# Fitting a minibinder to a patch of oil and charge

How can a small protein cover greasy side chains without stranding the charged ones between them? That is the problem on this mobile element protein from Methanosarcinaceae, whose largely helical site mixes leucines, valines and aromatic rings with glutamates and arginines.

Target sequence: MDDSKEYQLYLEALDEENSAWKRRTAVKRLSEFKTEESLYYLNELIVDRYCIVPDWLKTIAREYYVCLCLEFL

Starting binder, 88 residues: MKKKVRIIKEIVSEFKDTFKEHGITKEKIRKKLGSGGLDALASALVAATNDDHSEHGEHVEHEDPEVEIIVRLLVEFHKKIIKKLKAQ

Predicted complex (target, then binder):
């Protein structure tokens, strides 16, 4: 579907077969892209429409999301 | 994806203007949001994210009125992103 690097990092964060370290690192790298697409995927992680993102990862994602929002504003 | 990016760009542009109208610059945000301010913002987003069924989240009070404004504007920004993306 979408082949962007942001999308690939988003999928890495969602993949429960990945280690916690790998999932957390994917969220960090996603936020480091500093693009509107990365903001979109961070938003998707914290909204968690299908209730598949564990709370520990949502907590991490919210912190990166807030930082990214403040950088855009 | 192009549509979603455009929506976010428009909301970012709108809220940059809103922050400017309140006299809130990146320098002020950096100074006002010390080690604890980021946690307060993240906590405010929990309620805002879960407000999908029309209820306003919990009111977050802060002793510094400028921090309270920053929190409110960020919550509004986040909610607008959710609302606009959902309308797609």
């Amino acid at each position: 579907m979408d082949d962007s690097k942001e999308y690939q990092l988003y999928l890495e964060a969602l993949d429960e077969e990945n280690s916690a370290w790998k999932r957390r690192t994917a969220v960090k790298r996603l936020s480091e892209f500093k693009t509107e697409e990365s903001l979109y995927y961070l938003n998707e992680l914290i909204v968690d429409r299908y209730c598949i993102v564990p709370d520990w990862l949502k907590t991490i994602a919210r912190e990166y999301y807030v930082c990214l929002c403040l950088e855009f504003l | 994806m192009k549509k979603k990016v455009r929506i976010i760009k428009e909301i970012v542009s709108e809220f940059k203007d809103t922050f400017k109208e309140h006299g809130i610059t990146k320098e002020k945000i950096r100074k006002k949001l010390g080690s604890g301010g980021l946690d307060a913002l993240a906590s405010a987003l929990v309620a805002a994210t879960n407000d999908d069924h029309s209820e306003h989240g919990e009111h977050v009070e802060h002793e510094d009125p400028e921090v309270e404004i920053i929190v409110r504007l960020l919550v509004e920004f986040h909610k607008k992103i959710i609302k606009k993306l959902k309308a797609q």

All structures and binding outcomes here are computed from models, not measured. Every substitution is in the binder, and each variant is built from and compared with the incumbent, the best design so far.

## The contacts around target Y40

Binder K4 rests on target Y40, while K26 touches target L73 and hydrogen-bonds to the backbone of E71. What does K4Q/K26Y do?

It is expected to hurt binding. Q4 still meets target Y40, and Y26 lies against L70 and E71, but the backbone hydrogen bond is gone. The ring may be a poor exchange for that bond, though Q4 could also contribute.

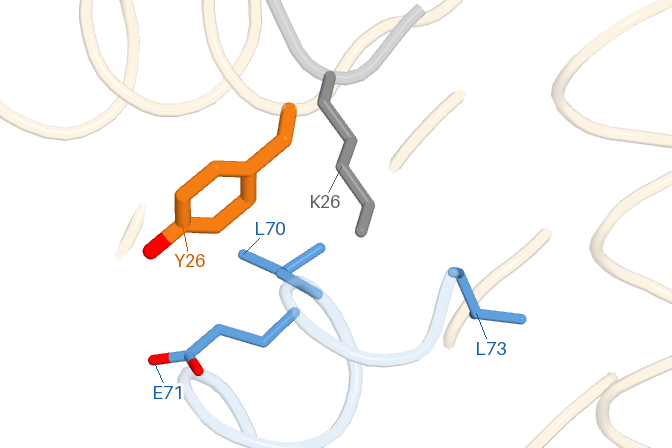
K26Y beside target L70, E71 and L73, with the old side chain gray, the new one orange and target residues blue. These views use one predicted model apiece and draw its polar contacts as dashes; the text follows the consensus of the predictions, so the two can differ.

With K4 on target Y40 and binder I81 grazing target L39, N43 and Y65, how does K4D/I81N fare?

It is expected to hurt badly, and no reliable pose emerges. Aspartate may be unwelcome near the target's acidic residues, or asparagine may weaken the binder's own packing.

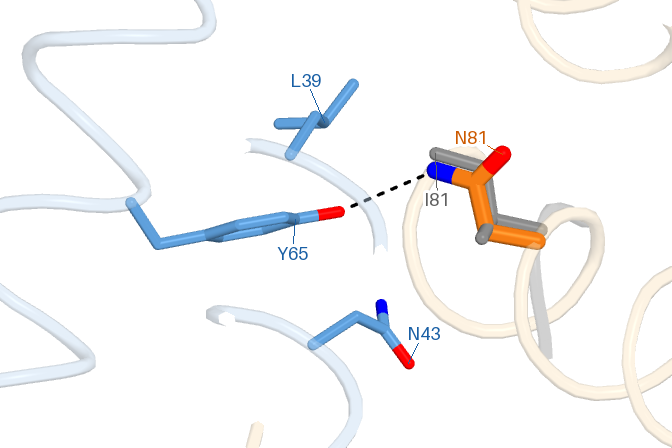
I81N with target L39, N43 and Y65.

## The surface around target Y65 and V66

Binder A42 only brushes target R62, E63 and V66, whereas H78 contacts target I46 and Y65 and hydrogen-bonds to the tyrosine. What follows from A42D/H78Q?

The pair is expected to hurt considerably. D42 forms a salt bridge with target R62, but Q78 keeps only its packing on Y65, and binder K26 loses its backbone bond. The new charge pair apparently cannot cover these losses.

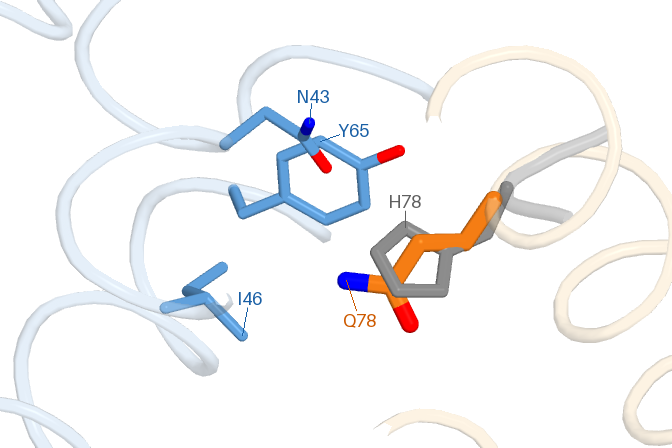
H78Q with target N43, I46 and Y65.

Binder K9 lies against target E36, and T49 against target V47. How does K9R/T49V compare?

It is expected to hurt a great deal. R9 makes a salt bridge with target E36 and V49 switches to I46, while binder L74 loses target V66 and C69. Loosened hydrophobic packing may outweigh the added polar contacts.

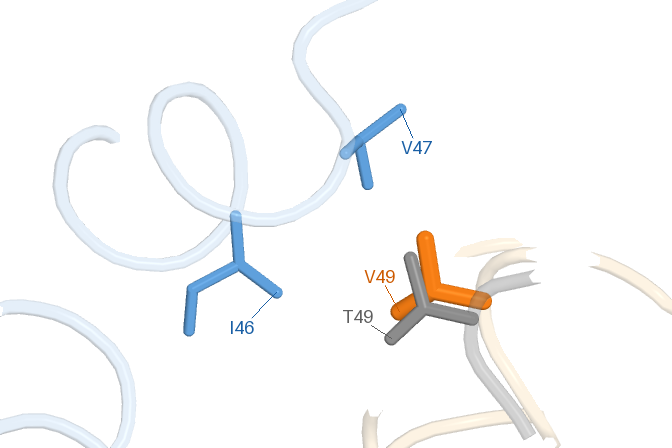
T49V with target I46 and V47.

What about L41W/A42R, which replaces a leucine resting on target V66 and the alanine near R62, E63 and V66?

This is also expected to hurt heavily. W41 spreads across target V66, C69 and L70, and R42 pairs with E63. However, binder I29 leaves target L70 and L38 leaves C67, suggesting that the bulkier side chains displace their neighbours.

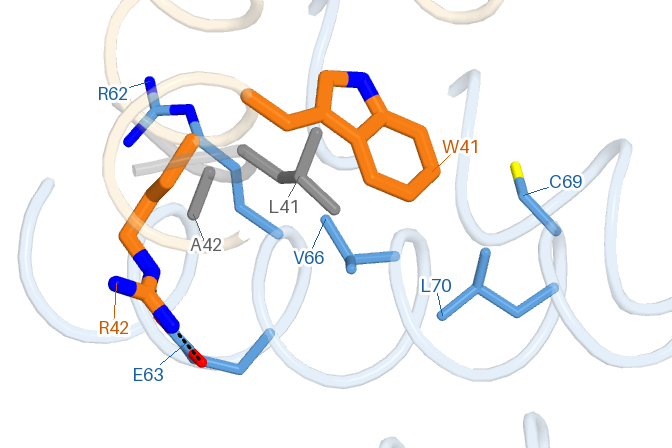
L41W/A42R with target R62, E63, V66, C69 and L70.

## The binder's framework and the target's C-terminal end

Neither R30 nor A40 of the binder makes steady contact with the target. What is the effect of R30K/A40L?

It is expected to help, and this variant becomes the incumbent. The new residues also stay clear of the target, but binder F15 gains target L73, K16 moves from L73 to F72, and F77 releases L73. An indirect adjustment of the binder's helices is plausible, though the contacts do not establish the cause.

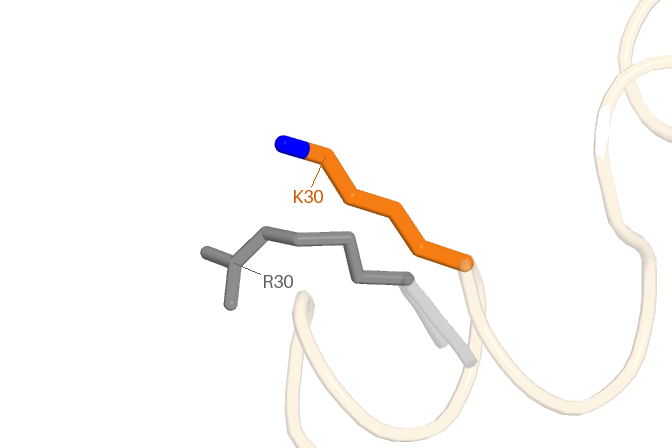
R30K, with no target residue close enough to draw.

Binder V12 touches target F72, and L45 now rests on target Y65. How does V12N/L45M turn out?

It is expected to hurt severely, leaving no dependable pose. Asparagine is a poor hydrophobic partner for a phenyl ring, and methionine's longer reach might crowd Y65. Either could be responsible.

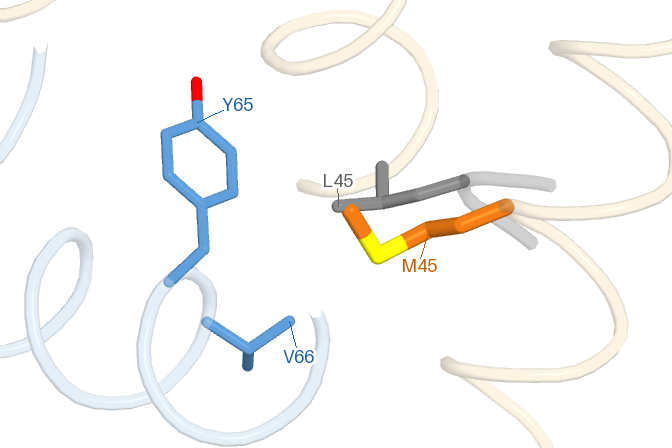
L45M with target Y65 and V66.

Binder V5 sits against target E37, and F19 against target L73. What happens with V5K/F19Y?

The substitutions are expected to hurt greatly, and the binder's placement becomes uncertain. Lysine could in principle pair with E37, but there is no trustworthy structure to show it. Burying tyrosine's hydroxyl near a leucine is one possible cost.

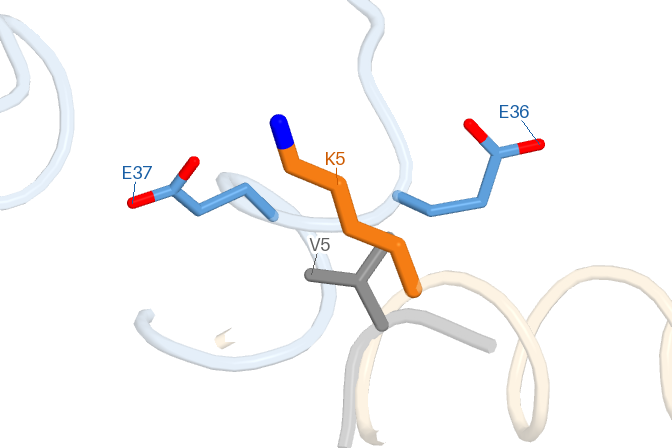
V5K laid onto the incumbent's pose, with target E36 and E37.

What of V5S/K16R, which changes the same valine at target E37 and the lysine lying on target F72?

It is expected to hurt. R16 hydrogen-bonds to the backbone of target F72 and touches L73, but S5 scarcely reaches E36 and E37. Binder K4 also loses a hydrogen bond to target Y40, and F15 loses L73, so helix 1 may sit less snugly.

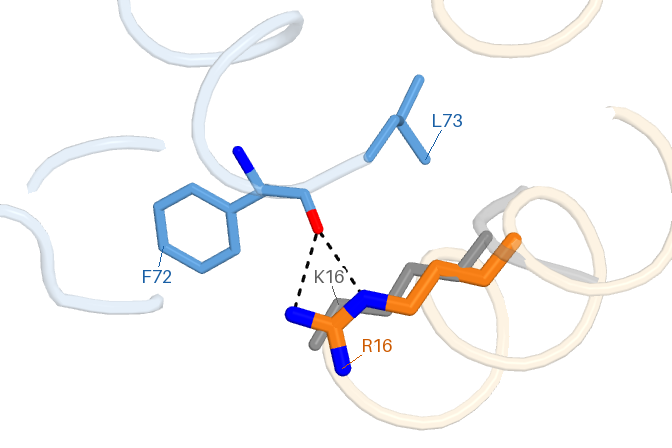
K16R with target F72 and L73.

## The flanks of the central patch

Binder L38 covers target V66 and C67, and L85 leans on target Y40. Where does L38V/L85Y leave the design?

It is expected to hurt substantially. Both positions keep their partners, and V38 adds target E63, yet binder M1 loses target E37, Y40 and Y41. The larger ring at 85 may disturb that corner, although the contacts explain so large a drop only weakly.

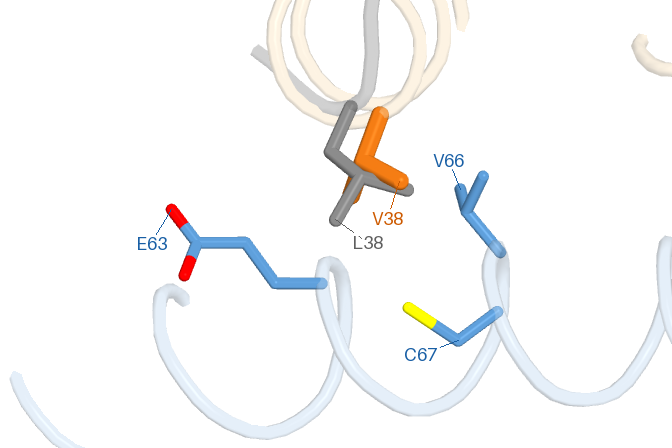
L38V with target E63, V66 and C67.

Binder I8 spans target E36 and Y40, while T49 now meets target I46 and V47. How does I8H/T49I perform?

It is expected to hurt sharply, with no credible pose. Histidine may fit poorly in isoleucine's place. Alternatively, position 49 may favor its small polar threonine, since the variant with valine there also fared poorly.

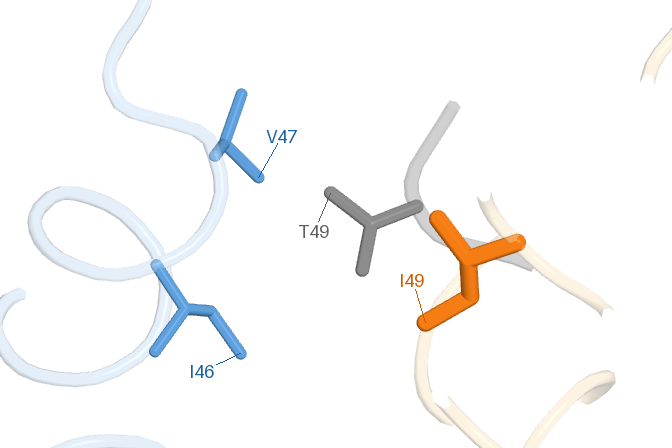
T49I laid onto the incumbent's pose, with target I46 and V47.

What comes of I8K/F15I, given I8 on target E36 and Y40 and F15 on target C69 and L73?

This pair is expected to hurt markedly, and the binder shifts. K8 hardly reaches target E36, I15 keeps only L73, and binder I7 moves onto target E36 and F72. The original hydrophobic shapes probably help hold helix 1 in register.

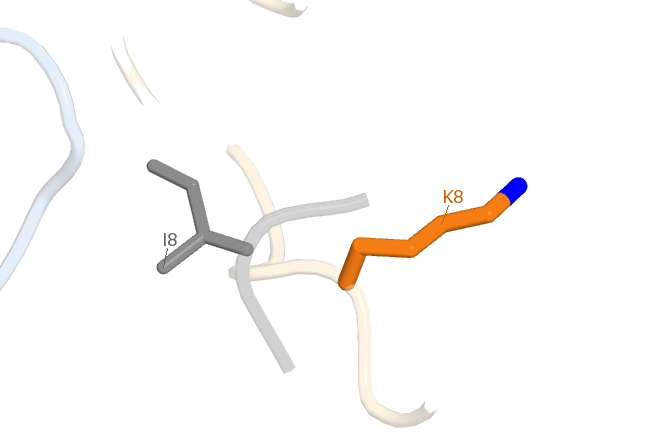
I8K, with the incumbent laid onto the variant's pose and no target residue close enough to draw.

With L38 on target V66 and C67, and H78 both touching and hydrogen-bonding to target Y65, what does L38E/H78L bring?

It is expected to hurt a lot. E38 makes no steady contact, as might be anticipated for a carboxylate facing nonpolar groups near target E63. L78 packs against target Y65 and C69 but cannot supply the hydrogen bond.

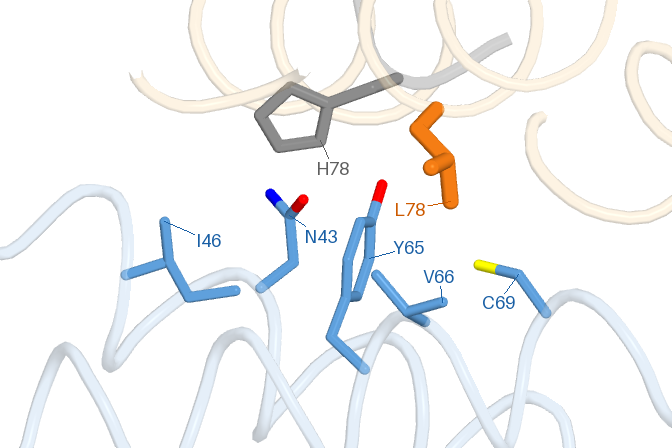
H78L with target N43, I46, Y65, V66 and C69.

## The rim, from target E71 to E37

In the incumbent, K26 forms a salt bridge with target E71, and I81 skims target L39, N43 and Y65. What is the result of K26R/I81V?

It is expected to make little difference, so the incumbent stays. R26 keeps the salt bridge, hydrogen-bonds to the backbone of target E71 and touches L70, while V81 remains peripheral. Both substitutions preserve the local chemistry, which probably explains the tolerance.

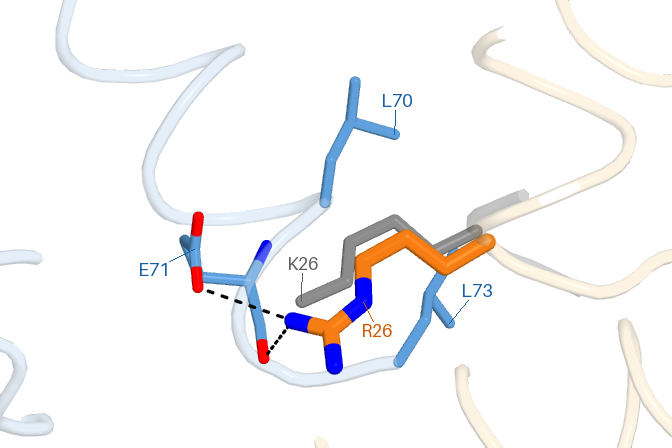
K26R with target L70, E71 and L73.

Binder F19 contacts target L73, and L85 contacts target Y40. How does F19Y/L85A do?

It is expected to hurt drastically, and no convincing pose is found. Alanine offers less surface to Y40. Both variants containing F19Y lack a reliable pose, which casts suspicion on the hydroxyl without isolating it.

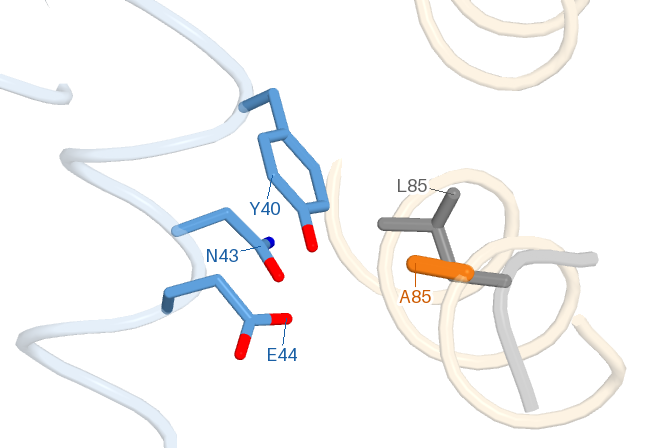
L85A laid onto the incumbent's pose, with target Y40, N43 and E44.

Binder V5 meets target E37, and L45 meets target Y65. What does V5M/L45V do?

It is expected to help, and both substitutions are carried forward. M5 reaches target Y40 as well as E37, and V45 retains Y65, although binder M1 loses target E37 and A42 loses R62. Methionine's longer nonpolar chain may cover Y40 better, but the smaller valine could equally contribute.

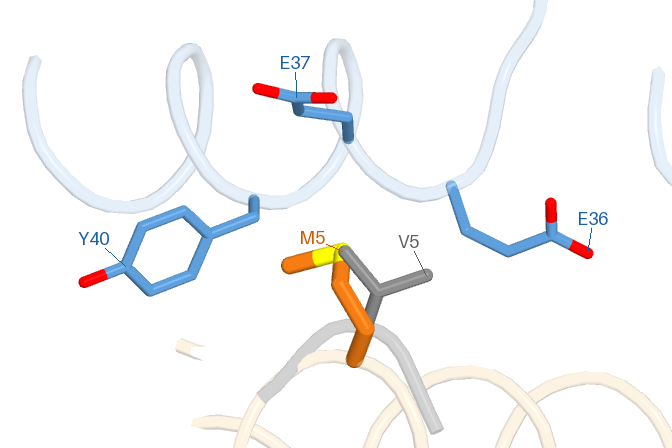
V5M with target E36, E37 and Y40.

## The whole interface

The best design overall carries V5M/R30K/A40L/L45V. It is predicted to bind far better than the starting design, with a confidently modelled interface.

Final sequence: MKKKMRIIKEIVSEFKDTFKEHGITKEKIKKKLGSGGLDLLASAVVAATNDDHSEHGEHVEHEDPEVEIIVRLLVEFHKKIIKKLKAQ

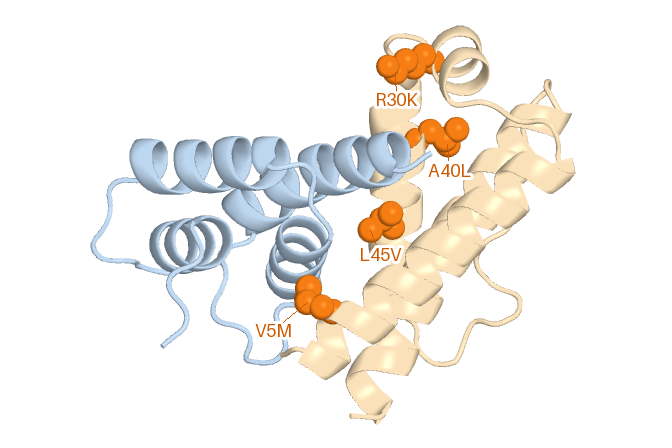
The final complex, with the target pale blue, the binder pale orange and side chains that differ from the start as orange spheres.

What does this target want? Because substitutions come in pairs, preferences at single positions remain inferences, but the predictions favor broad, well-fitted hydrophobic coverage. Binder L38, L41, V45 and L74 cover target Y65, V66, C67 and C69, with I29 on target L70 and F77 on L39 and C69. Binder V12, F15 and F19 supply nonpolar partners for target F72 and L73. Binder M5 and L85 lie against target Y40, with I8 nearby on E36.

The favored polar contacts are selective: binder H78 hydrogen-bonded to target Y65, K4 to target Y40, and lysine or arginine at 26 paired with target E71. Threonine is the safest choice at 49, and isoleucine or valine suits 81. Positions away from the target, such as 30 and 40, also merit attention.

The predictions argue against polar or charged replacements at binder positions 5, 8, 12 and 38, tyrosine at 19, and added bulk at 41 and 42 together. They also discourage gaining salt bridges at the expense of packing, since the variants that add one at 9 or 42 are all expected to bind much more weakly.